The target was a PRC-barrel domain-containing protein from Pseudonocardiaceae.

Target sequence: MDRAAVDRLYDCDVLDRHGRPIGPVAELWVADGRPLWATVRRDGGPTLVPIRGAQVRDRRLVVPVEKREVENAPRVGGRELSEAEQAELYEHYGLRLPEQRLVRYERSTGVSAPTSRPSRRARRPRR

Starting binder sequence: HYLNEDKLPDEGLEYVIERILREQLRALLARLPREEVIELLEWARGAFQDNVEMAQERGGPDAPRLIRAYRRAKAIIERVLEEVRQ

The two are predicted to dock like this:
Amino acid sequence: MDRAAVDRLYDCDVLDRHGRPIGPVAELWVADGRPLWATVRRDGGPTLVPIRGAQVRDRRLVVPVEKREVENAPRVGGRELSEAEQAELYEHYGLRLPEQRLVRYERSTGVSAPTSRPSRRARRPRR
Amino acid sequence: HYLNEDKLPDEGLEYVIERILREQLRALLARLPREEVIELLEWARGAFQDNVEMAQERGGPDAPRLIRAYRRAKAIIERVLEEVRQ
């Protein structure tokens, strides 16, 4: 999947399999070049949701899990996912744990995308 | 529109899915290059295949019904892909 397609996922709101709102995408997590998890912002705090098999339409990302599963998901966070945290997430959602580790996706910086604000980091350096 | 496998009779569900997909295909082809439409359909086909695999992994009492619905949606997309590629 090219970077432009992945970057567009940051514009999406996540819905559960029945169309119930979960929250907007805050971070993406990739393995083997594929975005497989998203951190969504929620009232109960940021929560990871599997986006493998998600359908995308009109900046909505419909995931094949239910909102209640997300509400009960383990609270994992920080800049990286430990091996134990990754295993806990896969066990919670009943998914087969892959061999590859999840890493946080690094968004494009300094690029003005049509659907995003100007780069947060590139705009701040004094020159 | 999003596909809702749980709410419709088998006959009605398939009709609604296929009709919605074909209407969306017409709208996309009027706006986008054929190659881009093919890429969108391939992405959707892959997503439904992923859904089959996830339902198999997750299991539960709904898994057989979900697998059947996802496979049916994938098959419809595959037929549509064949038509677009002709």
């Amino acid at each position: 999947m090219d970077r432009a397609a992945v970057d567009r996922l940051y514009d999406c709101d996540v819905l559960d399999r029945h169309g119930r709102p979960i929250g907007p995408v805050a971070e993406l997590w990739v393995a083997d070049g594929r975005p497989l998890w998203a951190t969504v912002r929620r009232d109960g705090g940021p929560t990871l949701v599997p986006i493998r098999g998600a359908q995308v339409r009109d900046r909505r990302l419909v995931v094949p899990v239910e909102k209640r599963e997300v509400e009960n998901a383990p609270r994992v966070g920080g800049r990286e996912l430990s091996e134990a945290e990754q295993a806990e997430l896969y066990e919670h959602y009943g998914l087969r744990l892959p061999e590859q580790r999840l890493v946080r996706y690094e968004r494009s910086t300094g690029v003005s995308a049509p659907t995003s604000r100007p780069s947060r980091r590139a705009r701040r350096p004094r020159r | 529109h999003y596909l809702n496998e749980d709410k419709l009779p088998d006959e009605g569900l398939e009709y609604v899915i296929e009709r919605i997909l074909r209407e969306q295909l017409r709208a996309l082809l009027a706006r986008l290059p054929r190659e881009e439409v093919i890429e969108l359909l391939e992405w959707a086909r892959g997503a439904f295949q992923d859904n089959v695999e996830m339902a198999q992994e997750r299991g539960g009492p709904d898994a057989p019904r979900l697998i059947r619905a996802y496979r049916r949606a994938k098959a419809i997309i595959e037929r549509v892909l064949e038509e677009v590629r002709q």

All structures and binding effects described here were computed, not measured.

The first variant combined D6F, A47R and R58H, and it lost heavily to the starting design on predicted affinity. In the binder's second helix, A47 had rested against target G53, while R58 had formed a salt bridge with target E69 and a hydrogen bond to the backbone of target Y93. Binder D6, in a loop, had made no lasting contact. The variant could not be placed reliably on the target. Crowding at position 47 and a lost charge pair at 58 were both plausible causes.

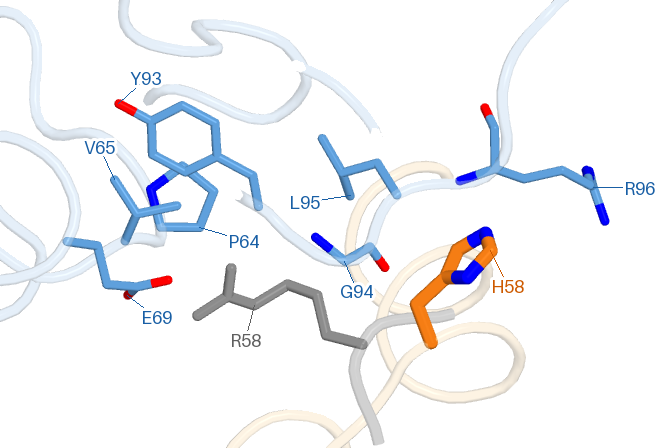
R58H near target E69, Y93, G94 and L95, with the old side chain in gray, the new one in orange and target residues in blue. Only one of the repeated predictions is pictured each time, with dashes for its possible hydrogen bonds; the text follows the consensus of the predictions, so the two can differ.

With W43V, the binder likely ranked far below the running best, still the starting design. The tryptophan, on the second helix, had packed against target M1 and V56. Valine gave no dependable binding geometry, probably because it was too small to cover the same hydrophobic surface.

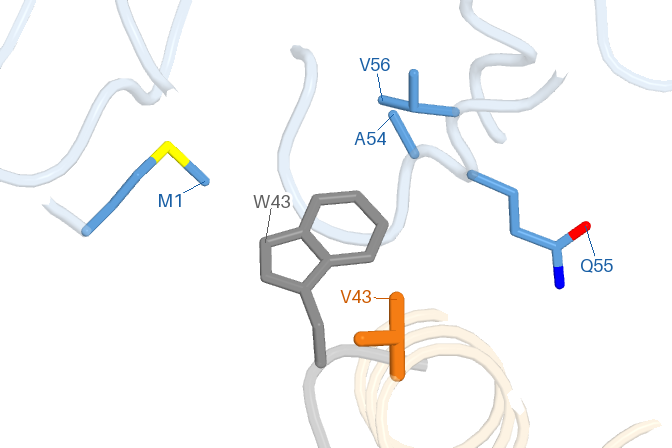
W43V beside target M1, A54, Q55 and V56.

With D6Q and E57Q, predicted binding weakened sharply. Binder D6 had lacked a steady partner, but E57 had paired with target R52, lain against target R96 and hydrogen-bonded to its backbone. No convincing complex emerged. Glutamine has roughly glutamate's shape without its charge, so the lost salt bridge was the likeliest explanation, though the changes were not separated.

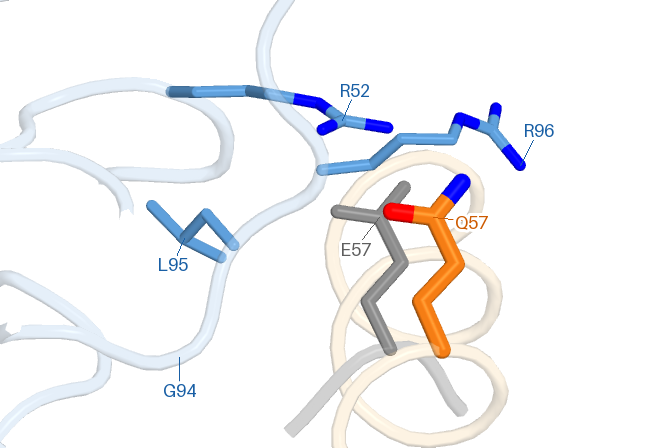
E57Q among target R52, G94, L95 and R96.

Against the running best, the E53G variant lost by a wide margin on computed affinity. Binder E53 had supplied another salt bridge to target R52, and without it the binder's placement became uncertain. Glycine removed the charge and, being very flexible, may also have loosened the second helix.

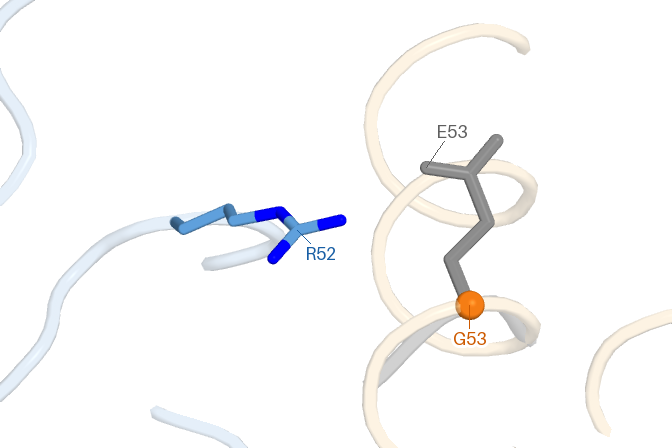
E53G next to target R52.

With A44S and E57I, the binder was predicted to fall well below the running best. Binder A44 had only grazed target Q55, whereas E57 had engaged target R52 and R96. The model offered no trustworthy new contacts, but an isoleucine side chain can form neither a salt bridge nor a hydrogen bond. Suspicion again fell on position 57, although A44S could have contributed.

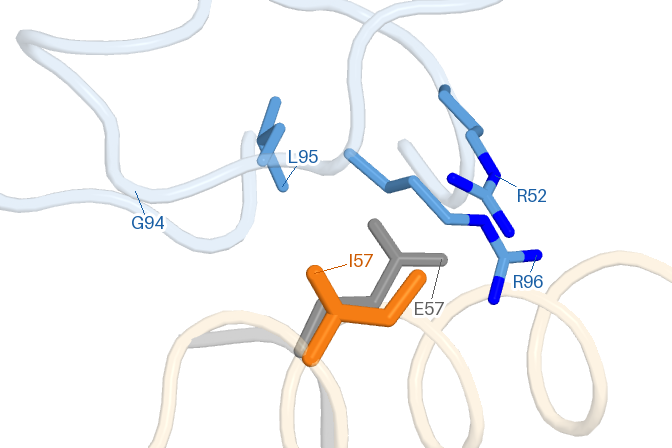
E57I facing target R52, L95 and R96.

With R58H alone, modelled binding became much weaker. Besides its polar links to target E69 and Y93, the arginine had lain along target G94 and L95. Histidine, shorter and mostly neutral, probably could not replace these interactions, and no clear binding mode remained. This change was therefore enough to cause a large loss without its companions from the first variant.

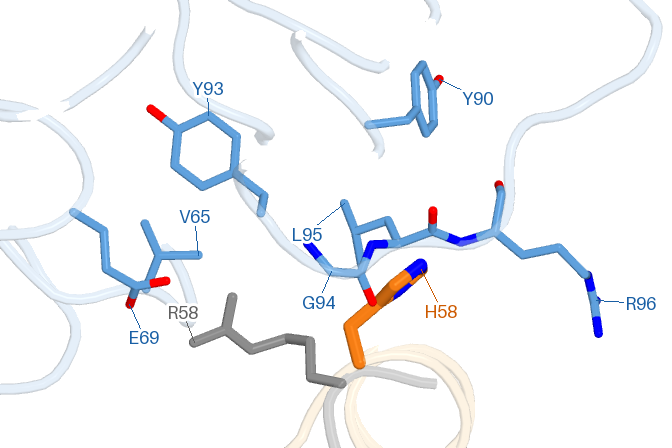
R58H with target E69, Y93, G94 and L95.

Against the running best, the D50N variant won on predicted affinity. On the second helix, aspartate had formed a salt bridge with target R34 and touched target R52 and G53. Asparagine instead hydrogen-bonded to the backbone of R52 and packed against target G53 and P64. The binder shifted: its L40 and W43 reached target R57, and W43 bonded to the backbone of target Q55, while some contacts, including W43 with target M1, disappeared. The amide's ability to donate a hydrogen bond may have favored this arrangement. D50N was carried forward.

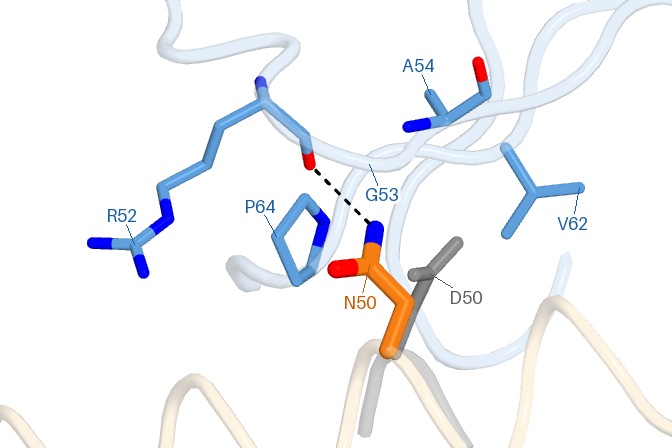
D50N beside target R52, G53 and P64.

With N50D, M54I and L66K, the binder likely ranked far below the new running best. The first change undid the previous one, the second replaced a methionine nestled against target R52, P64 and L95, and the third put lysine where the third helix had brushed target R17. Repulsion from that arginine was possible, but with three changes and no reliable structure, the cause stayed open.

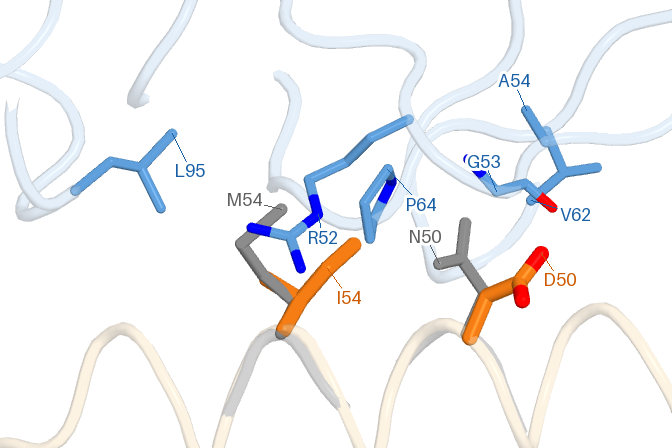
N50D and M54I near target R52, G53, P64 and L95.

With H1F, predicted binding held steady. Neither histidine nor phenylalanine at the tip of the binder's N-terminal loop kept a contact with the target, which fit the lack of effect. The change was not kept.

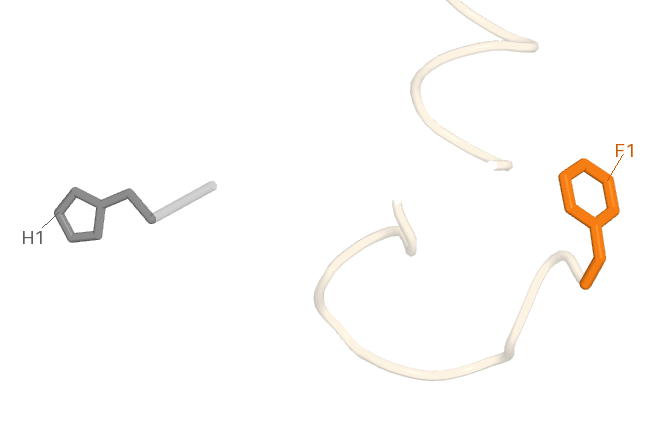
H1F, with no target residue near enough to draw.

Against the running best, the M54Q variant lost badly on modelled affinity. Methionine had filled the patch formed by target R52, P64 and L95, and glutamine left the complex poorly defined. The two side chains are similar in length, suggesting that a polar amide was ill suited to the nonpolar faces of proline and leucine.

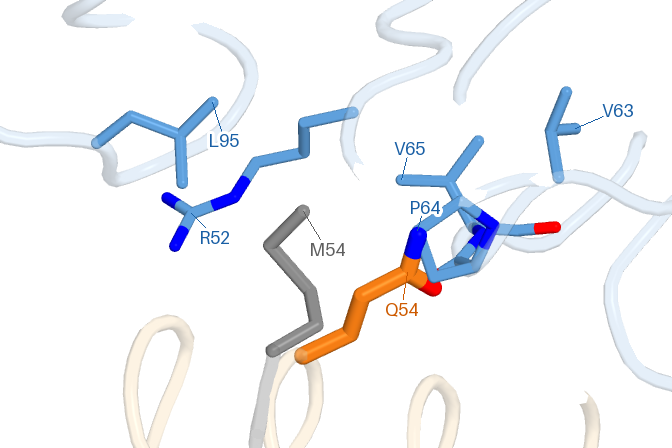
M54Q against target R52, P64 and L95.

With H1F, E5V and M54I, the binder was predicted to rank above the running best. Binder I54 kept hydrophobic contact with target P64 and L95, though not with R52. The N-terminal loop also engaged: the backbone of binder F1 bonded to target R60, V5 lightly touched target H18 and R20, and Y2 met target R17 and G19. H1F had done little alone, and no single change could be credited here. All three were carried forward.

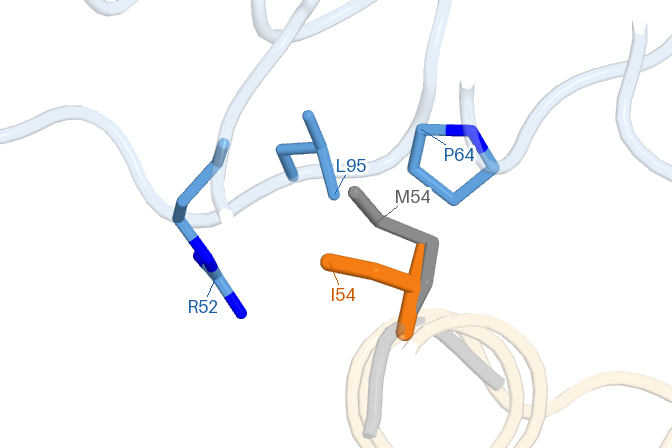
M54I alongside target R52, P64 and L95.

With Y15E, computed binding improved. Neither residue at this first-helix position had a steady target partner, so direct contacts did not explain the gain. The binder did move, however. Its F1 traded target R60 for a backbone-to-backbone hydrogen bond with target V56, and its Y2 left target R17 for Q55 and R57, laying the loop against a target strand. This variant became the running best.

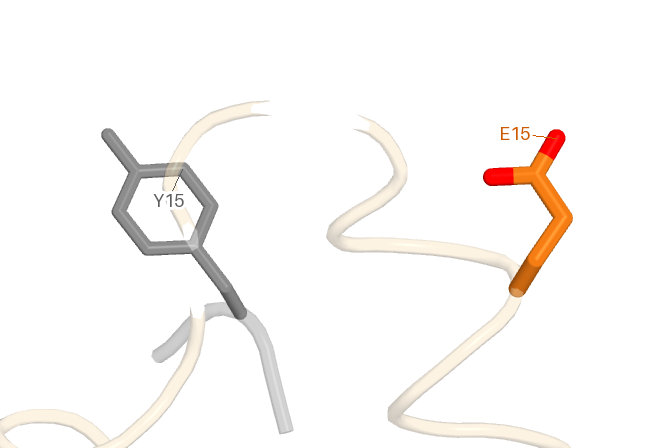
Y15E, with no target residue within drawing range.

Against the running best, the A47V variant lost heavily on expected affinity. Alanine had sat against target G53, whereas valine met target Q55. Binder F1 and W43 both lost their hold on target V56, and W43 also lost a hydrogen bond to the backbone of target A54. The branched side chain probably kept the helix from approaching the glycine closely, showing how a little extra bulk can disturb neighboring contacts.

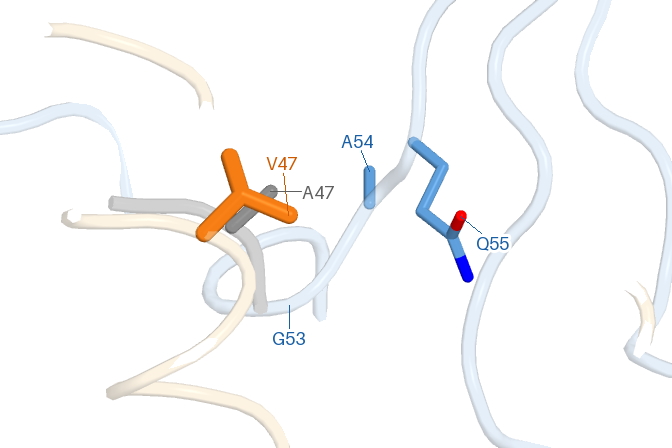
A47V beside target G53, A54 and Q55.

With N50D and R72I, the binder likely ranked above the running best. By this stage binder N50 merely rested against target R52. Aspartate kept that contact and regained both target G53 and the salt bridge with target R34. Position 72, on the third helix, had no steady contact before or after. The restored charge pair was the more visible explanation, though R72I was never tested alone. Both changes were kept.

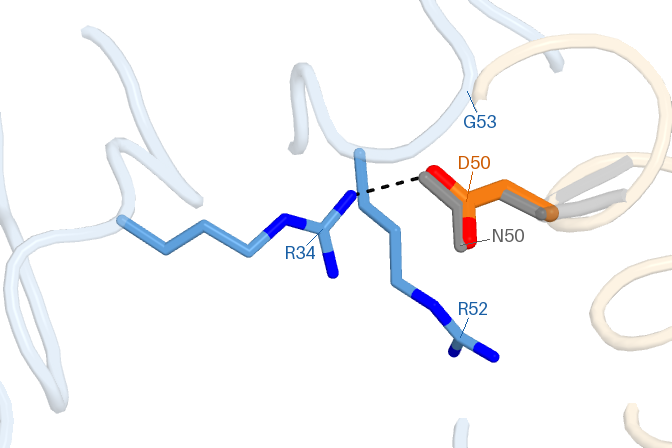
N50D among target R34, R52 and G53.

With L40R, predicted binding stayed about level. Binder L40, on the second helix, no longer held a steady target contact, and arginine found none either. A salt bridge appeared between binder E57 and target R96 without a clear benefit, and the running best stood.

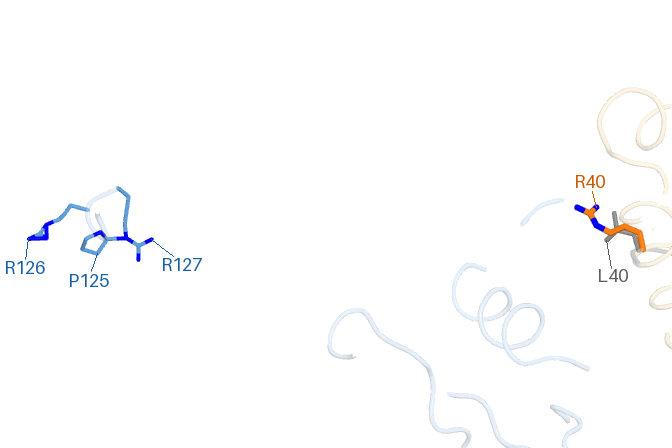
L40R near target P125, R126 and R127.

Against the running best, the L40I variant lost on computed affinity. Neither side chain consistently touched the target, so the contacts left the loss unexplained. Isoleucine branches close to the backbone and may have suited the helix less well than leucine or arginine.

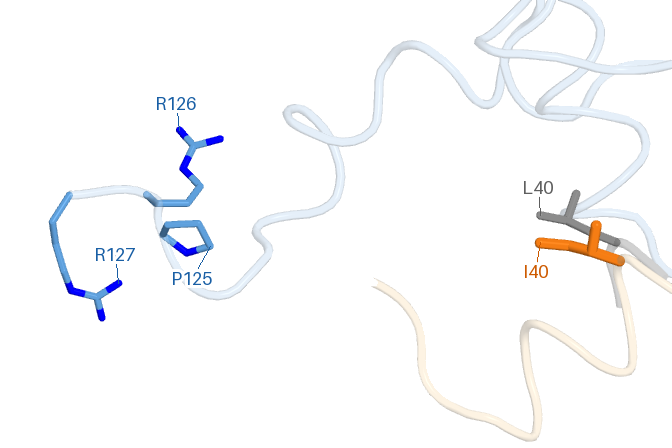
L40I near target P125, R126 and R127.

With E39Q, the binder likely ranked alongside the running best. The glutamate, on the second helix, had only skimmed target R8, R126 and R127, and glutamine made no lasting contact. Such glancing encounters apparently added little, even between opposite charges. The change was not kept.

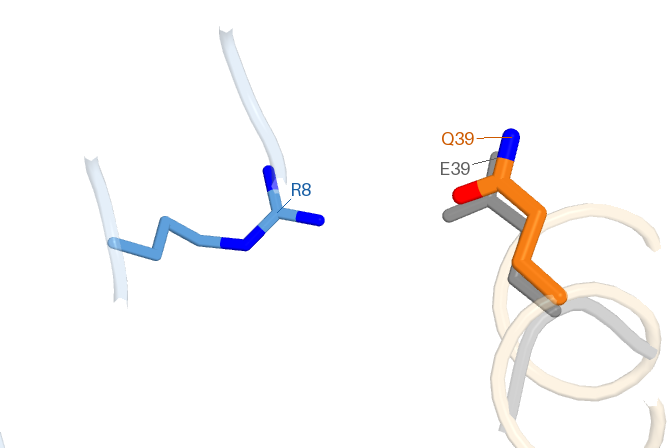
E39Q with target R8.

With I54K and D62Y, modelled binding weakened greatly. Binder I54 had been packed against target R52, P64 and L95, and D62, on the third helix, had formed a salt bridge with target R17. The variant had no credible placement. Lysine brought positive charge to a largely nonpolar patch beside an arginine, while tyrosine removed a charge pair, and either could have been responsible.

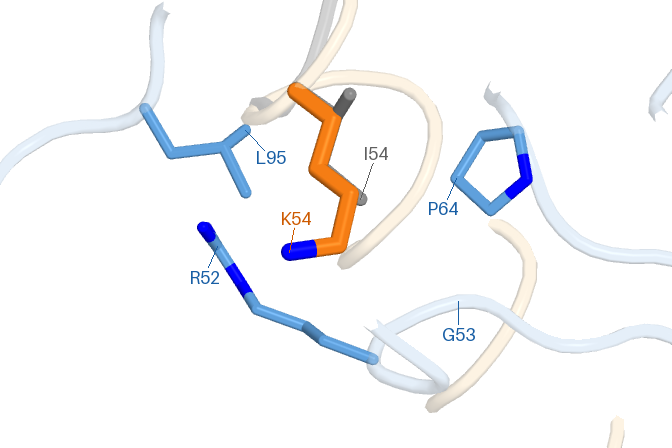
I54K facing target R52, G53, P64 and L95.

The best design overall was the one produced by N50D and R72I. It differed from the start by H1F, E5V, Y15E, M54I and R72I, with position 50 back at aspartate. Its predicted binding was far better than that of the starting design, and its interface was modelled with confidence.

Final binder sequence: FYLNVDKLPDEGLEEVIERILREQLRALLARLPREEVIELLEWARGAFQDNVEIAQERGGPDAPRLIRAYRIAKAIIERVLEEVRQ

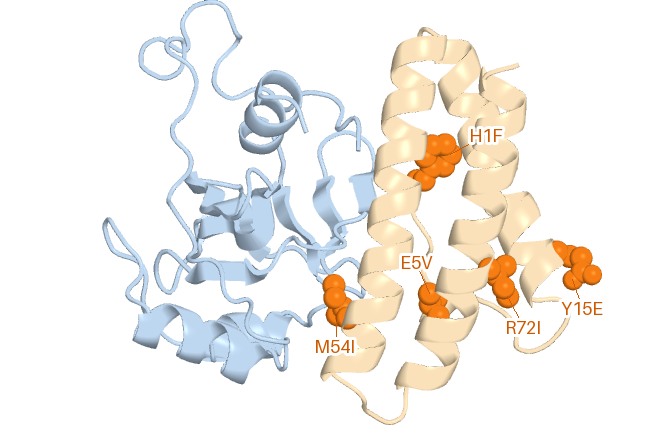
The whole final complex, with the target in pale blue, the binder in pale orange and side chains that differ from the start as orange spheres.

The predictions favored a binder whose second helix carried the interface, with a large aromatic at 43 against target M1, L9 and V56, a small residue at 47 over target G53, and a hydrophobic one at 54 against target P64 and L95. Around these, they favored acidic side chains at binder positions 53 and 57 for target R52, and arginine at 58 for target E69 and the Y93 backbone. Position 50 appeared to depend on context: asparagine ranked higher early, but the best design used aspartate to reach target R34.

Supporting contacts, less directly tested, came from the binder's first three residues along the target strand from Q55 to R57, and from binder D62 with target R17. Binder positions 39 and 40 tolerated glutamine and arginine, respectively. The predictions argued against shrinking binder W43, enlarging A47, placing a polar or charged group at 54, putting isoleucine at 40, or removing the charges that paired with target R52 and E69.